Interviewer: The target is a bacterial DUF924 domain-containing protein.

Target sequence: MQPDDILHFWFEGSGPQKWYNGGDAFDADIRTRFELFCTEAAALIKRTSHHDWEASPEAALALIVALDQFPRNMYRDTKGAFAFDAWALMIARRAVDKGFDLKTSQDRRAFYYMPYMHSEDLAMQDECVRLVDMRLEDENTLFHAKEHRKLIARFGRFPYRNTILERLNGADETAYLDGKGYRP

Starting binder: MKLTKKEKEAVEKNKEKLEELFIEFAKENGLKLGSFDSRSSKSEKYIDFNEYLKLMREYYEKEKKK

The predicted pose of the binder on its target:
Amino acid sequence: MQPDDILHFWFEGSGPQKWYNGGDAFDADIRTRFELFCTEAAALIKRTSHHDWEASPEAALALIVALDQFPRNMYRDTKGAFAFDAWALMIARRAVDKGFDLKTSQDRRAFYYMPYMHSEDLAMQDECVRLVDMRLEDENTLFHAKEHRKLIARFGRFPYRNTILERLNGADETAYLDGKGYRP
Amino acid sequence: MKLTKKEKEAVEKNKEKLEELFIEFAKENGLKLGSFDSRSSKSEKYIDFNEYLKLMREYYEKEKKK
Repeated sequence: MQPDDILHFWFEGSGPQKWYNGGDAFDADIRTRFELFCTEAAALIKRTSHHDWEASPEAALALIVALDQFPRNMYRDTKGAFAFDAWALMIARRAVDKGFDLKTSQDRRAFYYMPYMHSEDLAMQDECVRLVDMRLEDENTLFHAKEHRKLIARFGRFPYRNTILERLNGADETAYLDGKGYRP
Repeated sequence: MKLTKKEKEAVEKNKEKLEELFIEFAKENGLKLGSFDSRSSKSEKYIDFNEYLKLMREYYEKEKKK
């Protein structure tokens, strides 16, 4: 497995249509190609806190996609979808601290910030909005960053994950989920 | 040119209103919000906020020509 195998698949072979609406076939293709790499990378990071792909912008971006994006396809609607989020965030924070996002093109840069957007920590949500607002020219990503932050500021967590994570809804969360509010 | 505090607040208020209208527009038209963190397992129609803003700009420009 090389970083470019992931980058080519995700950015050149897929794109927004598949990212937003790829379906079961896209999920199966990701699992077939990348599941072994994702699970081995996660286990290595859990054990050592590091991965060799942190050494360059391209390799770090590929690793972030594998830890943050691919589980959401491979383990859709299960706890597994979120299981690698803490490691993806740790890797993304180091990559951003090294300025790797600034060395990456606008069409790919957003994925350095997605682990921040997926965090249930308000400080990481604040950082996501700041980075996206300052460094990314994409009104859609900024819109979603602000909406995610609003949920964490209001509830301390993402209410739409509660059922999957076996967390009981509070009354305010139930009312929110029954309403017309933002739902990614 | 430097915006006053009042002008900056007005710009942000208008942007927040457009964001609220976007969510309502997508919901009323059966569209999913285009996002990197939530994906359909089925083929569905979607709209992202850049597309919504383009649609509103085109509509506004057509109304000015009437």

Designer: Nothing here is measured; every structure and outcome is a computed prediction.

Interviewer: Would p.Phe36Ile + p.Ser41Thr + p.Asn50Ser loosen the binder's grip?

Designer: Yes, the predicted grip is far weaker, so the starting design remains the baseline. There, loop residue Phe36 nestles among the target's Trp19, Tyr20, Phe111 and Met114, Ser41 meets target Arg76, and Asn50 in helix 2 hydrogen-bonds to target Asp138 and Glu139. The variant cannot be placed reliably, leaving the cause open.

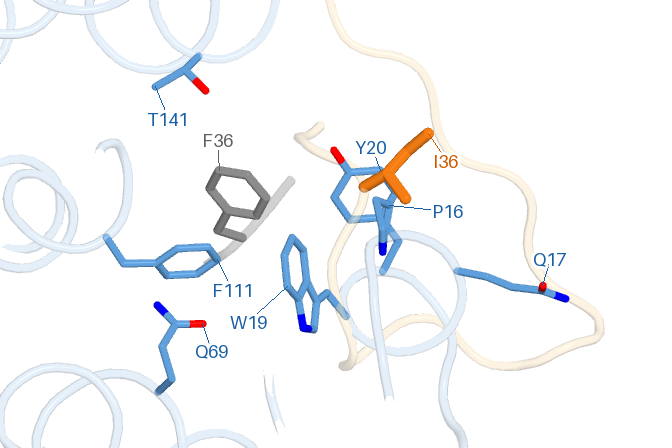
p.Phe36Ile overlaid on the baseline pose near target Trp19, Tyr20 and Phe111, with the old side chain gray, the new orange and target residues blue. Only one of the repeated predictions is pictured each time, with dashes for its possible hydrogen bonds; only those that persist from model to model count as bonds in the text.

Interviewer: Does p.Lys15Arg + p.Lys27Asn + p.Ser40Pro enhance binding?

Designer: Yes, greatly, by prediction, and this becomes the baseline. In helix 1, Arg15 keeps lysine's salt bridge to target Glu139 and adds contact with target Leu142 and Lys146. Asn27 retains the hydrogen bond to target Lys180's backbone. Pro40 trades a backbone hydrogen bond with target Tyr20 for close packing against it, and may stiffen the loop. Any of these could contribute.

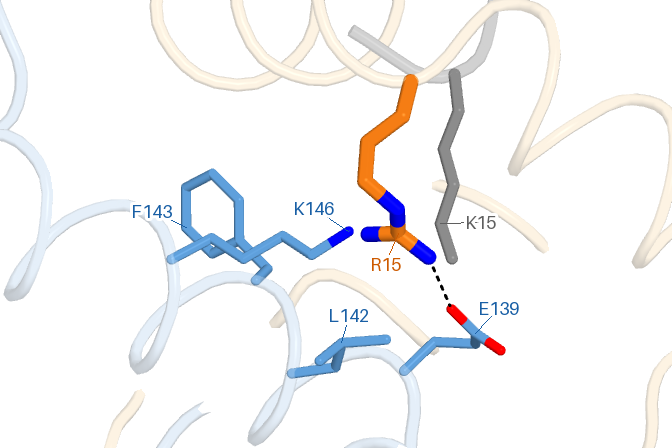
p.Lys15Arg beside target Glu139, Leu142, Phe143 and Lys146.

Interviewer: Does p.Glu19Ser + p.Phe36Pro + p.Lys45Pro improve or worsen binding?

Designer: It improves predicted binding, and all three mutations join the baseline. Ser19 still touches target Phe143 but removes a negative charge near target Glu147. Pro36 keeps target Tyr20, Phe111 and Met114, giving up Trp19, Ala110 and a backbone bond to Gln69. Position 45 has no lasting contact either way. Less repulsion and a stiffer loop are plausible explanations.

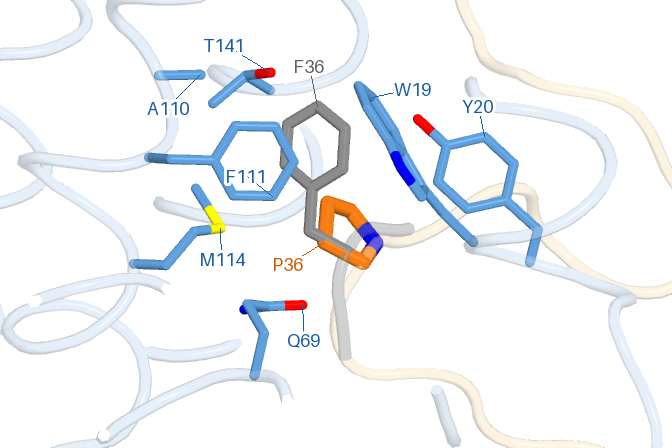
p.Phe36Pro among target Trp19, Tyr20, Phe111 and Met114.

Interviewer: Can p.Leu3Gly + p.Val11Leu + p.Leu53Ala out-bind that baseline?

Designer: No, it is predicted to fall far short. Leu3 near the N-terminus and Leu53 in helix 2 both lean on target Glu139, and their small replacements lose it. Position 11 loses its faint touch there too, and binder Asn50 its bond to that residue's backbone. Nonpolar bulk around this glutamate may support the interface.

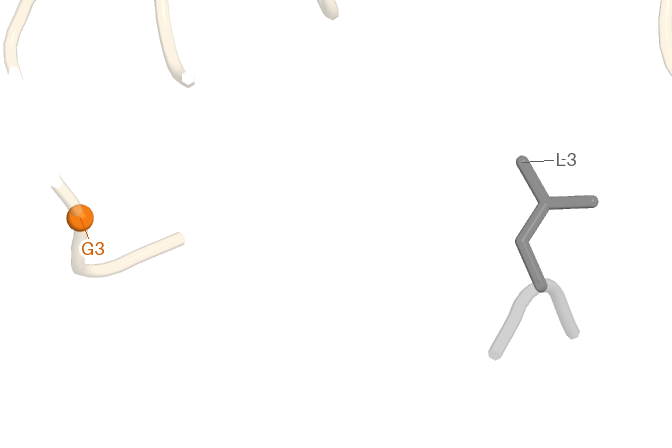
p.Leu3Gly, with the old binder overlaid on the new pose and no target residue near enough to draw.

Interviewer: Would p.Arg15Gln + p.Phe49Lys + p.Asn50Gln cost the binder its grip?

Designer: Yes, the modelled grip loosens sharply. Neutral Gln15 cannot form the salt bridge to target Glu139. In helix 2, Lys49 still meets target Asn140 and Phe143 but loses phenylalanine's contact with Glu139, while the longer Gln50 gives up asparagine's hydrogen bonds. All three retreat from the same patch.

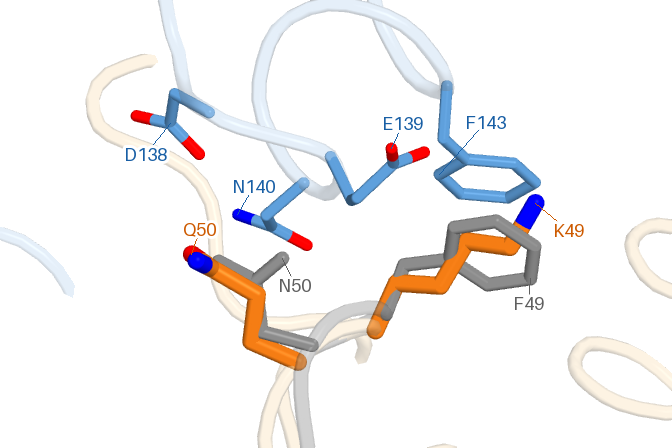
p.Phe49Lys + p.Asn50Gln beside target Asp138, Glu139, Asn140 and Phe143.

Interviewer: Does p.Leu33Phe + p.Arg39Tyr + p.Ser43Asp strengthen binding?

Designer: No, it reduces predicted binding. All three sit in the loop. Phe33 rests on target Tyr182 as leucine does. Tyr39 stays against target Arg72 but lacks arginine's hydrogen bonds to target Gln69 and Asn73, and Asp43 loses serine's bond to target Asn21. Those missing polar links are a likely cost.

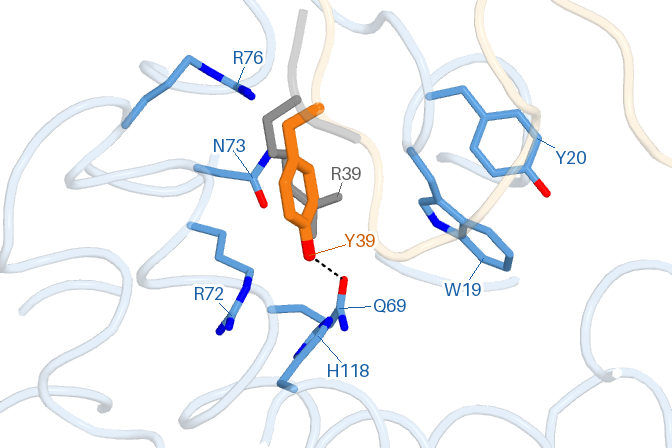
p.Arg39Tyr near target Gln69, Arg72, Asn73 and Arg76.

Interviewer: Is p.Gly34Asn + p.Ser43Leu + p.Glu44Lys better or worse for binding?

Designer: Far worse in the prediction, with no trustworthy bound arrangement. In the baseline loop, Gly34's backbone bonds to target Asn140 and His144, while Ser43 and Glu44's backbone bond to target Asn21. Leucine cannot replace serine's hydroxyl, and glycine may permit a bend that asparagine resists, though that is conjecture.

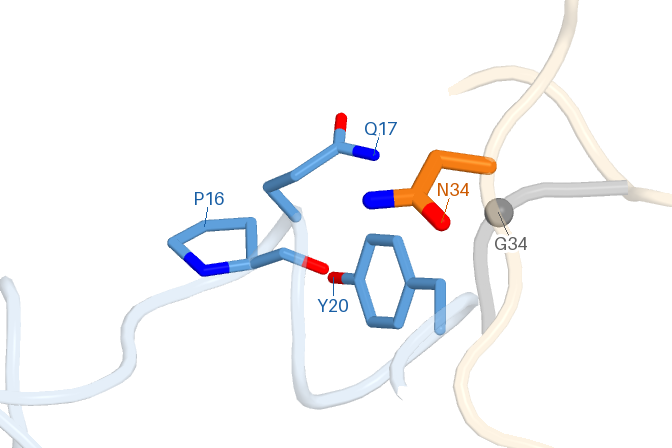
p.Gly34Asn overlaid on the baseline pose, with target Pro16, Gln17 and Tyr20.

Interviewer: Can p.Phe22Ile + p.Leu33Tyr + p.Glu44Gln beat the baseline?

Designer: No, its computed binding is much weaker. Ile22 in helix 1 still meets target Phe143, Gln44 keeps the backbone bond to target Asn21, and Tyr33 adds target His144 and Arg183 to its Tyr182 contact. Binder Asp37 stops nestling against target His118, but the contacts hardly explain so large a drop.

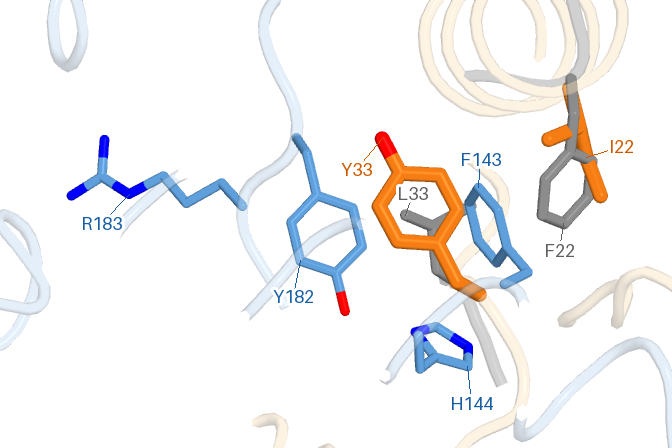
p.Phe22Ile + p.Leu33Tyr near target Phe143, His144, Tyr182 and Arg183.

Interviewer: Would p.Lys8Leu + p.Arg39Leu + p.Ser41Ala weaken the hold?

Designer: Yes, the predicted hold weakens. Leu8 in helix 1 gains firmer contact with target Glu139 as binder Leu3 loses it, and Ala41 sheds only glancing contacts. Leu39 reaches target Trp19 and keeps its backbone bond to target Arg76, but cannot hydrogen-bond to target Gln69 or Asn73. That again suggests a role for arginine's polar tip.

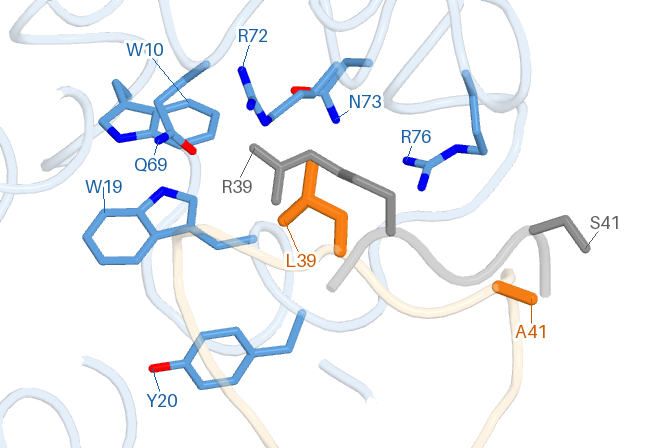
p.Arg39Leu + p.Ser41Ala near target Trp19, Gln69, Asn73 and Arg76.

Interviewer: Does p.Glu44Trp + p.Phe49Tyr + p.Asn50Gln enhance binding?

Designer: No, predicted binding drops steeply, and the binder's placement is uncertain. The mutations put a bulky ring at the loop position facing target Asn21, add a hydroxyl to the ring lying against target Glu139, Asn140 and Phe143, and lengthen the amide serving target Asp138. Their effects cannot be separated.

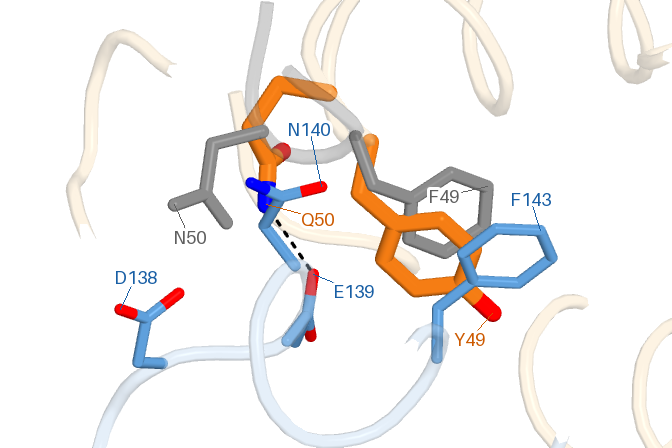
p.Phe49Tyr + p.Asn50Gln with target Asp138, Glu139, Asn140 and Phe143.

Interviewer: Does p.Lys8Asn + p.Arg39Trp + p.Tyr46Asn help or hurt?

Designer: It hurts predicted binding considerably. Position 8 only grazes target Glu139 either way. Trp39 lies against target Arg72 and Phe82 without arginine's hydrogen bonds. In the loop, Asn46 loses tyrosine's bond to target Gln17 and its snug fit against target Tyr20. Binder Pro36, Asp37 and Pro40 also lose contacts, suggesting the loop shifts.

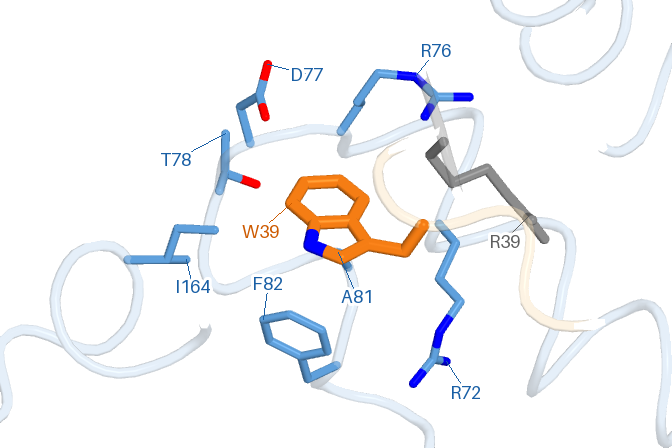
p.Arg39Trp near target Arg72, Arg76 and Phe82.

Interviewer: Can p.Lys2Val + p.Asp37Gly + p.Asn50Leu out-bind the baseline?

Designer: No, it is expected to fall short. Val2 loses only a brush with target Glu137. Gly37 removes the loop carboxylate that hydrogen-bonds to target His118 and His148, and Leu50 touches target Glu139 without asparagine's hydrogen bonds. A new salt bridge from binder Lys8 to target Glu137 apparently cannot compensate.

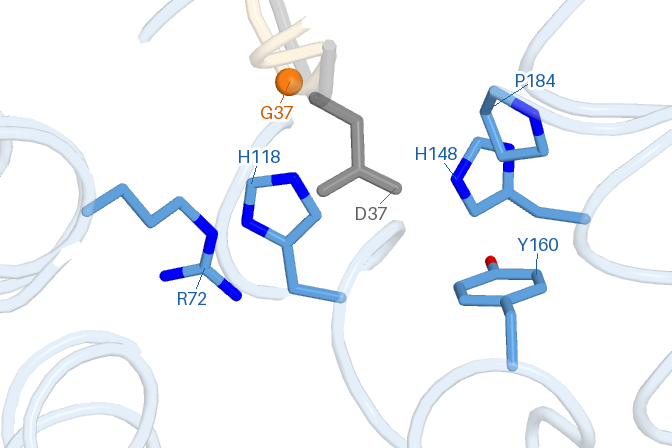
p.Asp37Gly near target Arg72, His118 and His148.

Interviewer: Would p.Asp37Tyr + p.Pro40Phe + p.Ser43Leu loosen the grip?

Designer: Yes, the modelled grip loosens drastically, and no dependable complex emerges. Large side chains replace compact ones facing the target's histidines, Tyr20 and Asn21, respectively. Crowding and lost hydrogen bonds are both possible.

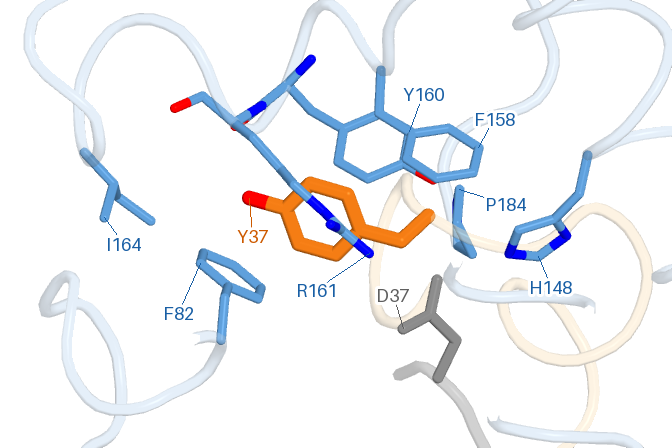
p.Asp37Tyr overlaid on the baseline pose near target His148, Tyr160 and Pro184.

Interviewer: Does p.Lys2Arg + p.Arg15Asn + p.Phe49Tyr improve binding?

Designer: No, predicted binding is far poorer. Arg2 makes no lasting contact, and Tyr49 keeps phenylalanine's partners. Short, neutral Asn15 loses target Glu139, Leu142 and Lys146, and binder Glu12's salt bridge to Lys146 also disappears. Position 15 is the clearest suspect, though the tyrosine may contribute.

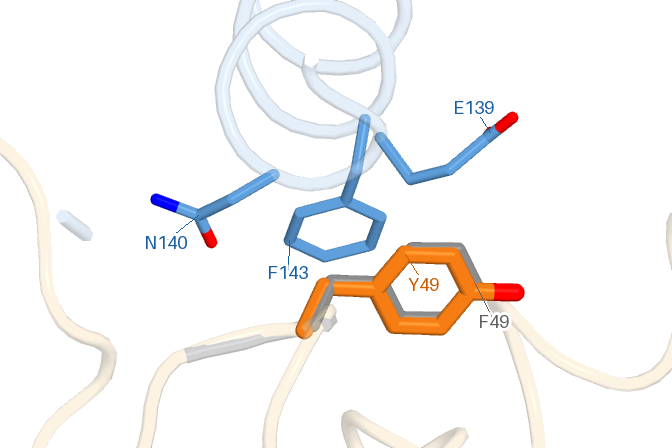
p.Phe49Tyr beside target Glu139, Asn140 and Phe143.

Interviewer: Which way does p.Ile23Leu + p.Pro36Ile + p.Phe49Arg move binding?

Designer: Far downward, by prediction, with no credible placement. In the baseline, Ile23 in helix 1 spans target Phe143 and Tyr182, Pro36 occupies the hydrophobic patch at target Phe111, and Phe49 also meets target Phe143. Altered shapes and an added charge could disturb these nonpolar contacts.

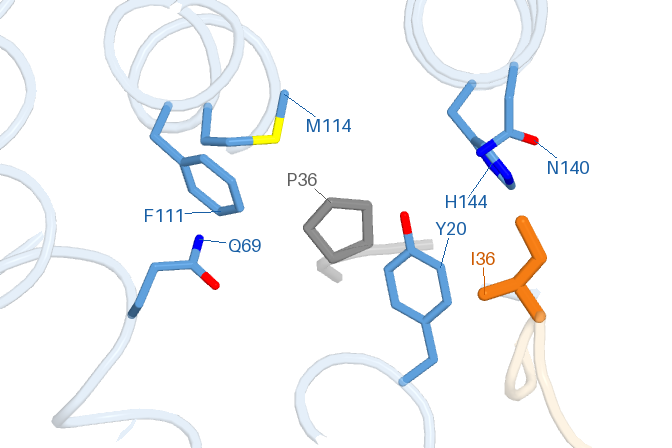
p.Pro36Ile overlaid on the baseline pose near target Tyr20, Phe111 and Met114.

Interviewer: Can p.Asn27Pro + p.Pro36His + p.Pro40Lys outdo the baseline?

Designer: No, it is predicted to trail badly, and its position on the target is unresolved. Proline could distort helix 1 where Asn27 bonds to target Lys180. Meanwhile, more flexible, polar residues replace the loop prolines resting against target Tyr20. Either change might be responsible.

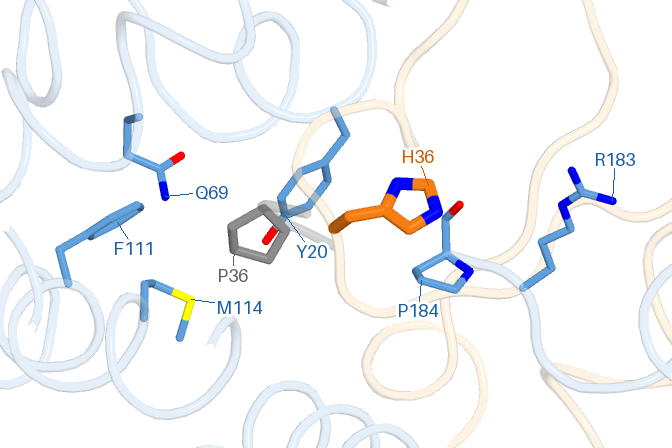
p.Pro36His overlaid on the baseline pose near target Tyr20, Phe111 and Met114.

Interviewer: Would p.Arg15Glu + p.Ser41Ala + p.Phe49Tyr lose grip?

Designer: Yes, the predicted grip loosens. Glu15 swaps the salt bridge with target Glu139 for one with target Lys146, which binder Glu12 loses. Ala41 gains a backbone bond to target Asp24, and Tyr49 keeps the same partners. The drop is smaller than in the variants with neutral Gln15 or Asn15, perhaps because a salt bridge remains, but the accompanying mutations differ.

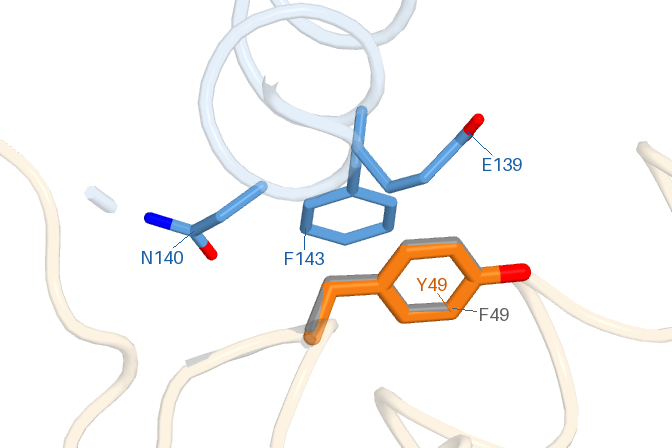
p.Phe49Tyr near target Glu139, Asn140 and Phe143.

Interviewer: Which design comes out best overall?

Designer: The one carrying p.Lys15Arg + p.Glu19Ser + p.Lys27Asn + p.Phe36Pro + p.Ser40Pro + p.Lys45Pro. It is predicted to bind far better than the start, with a confidently modelled interface.

Its sequence: MKLTKKEKEAVEKNREKLSELFIEFANENGLKLGSPDSRPSKSEPYIDFNEYLKLMREYYEKEKKK

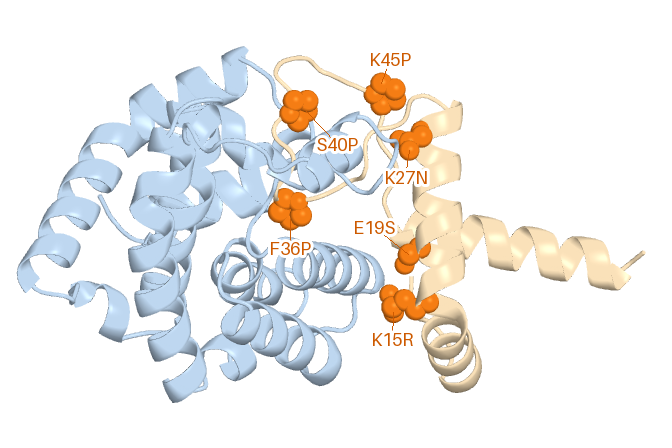
The final complex, with the target pale blue, the binder pale orange and side chains that differ from the start as orange spheres.

Interviewer: What does this target want from a binder?

Designer: Mutations always come in groups here, so each preference is an inference. On the helices, the predictions favor surrounding target Glu139 with the binder's long, positive Arg15, nonpolar Leu3, Phe49 and Leu53, and hydrogen-bonding Asn50. They favor hydrophobic Phe22, Ile23 and Leu33 over the target's Phe143 and Tyr182 patch, and a small neutral residue at binder position 19, near target Glu147.

In the loop, they favor Gly34 for backbone bonding, prolines at 36 and 40 against target Tyr20, Asp37 for target His118 and His148, and Arg39 for target Gln69 and Asn73. Binder Ser43 and Tyr46 add hydrogen bonds to target Asn21 and Gln17.

They disfavor removing the positive charge at binder position 15, replacing polar partners at 37, 39, 43 or 50 with greasy side chains, and trimming the leucines around target Glu139. Even conservative swaps, such as tyrosine at 49 or glutamine at 50, appear only in variants with weaker predicted binding.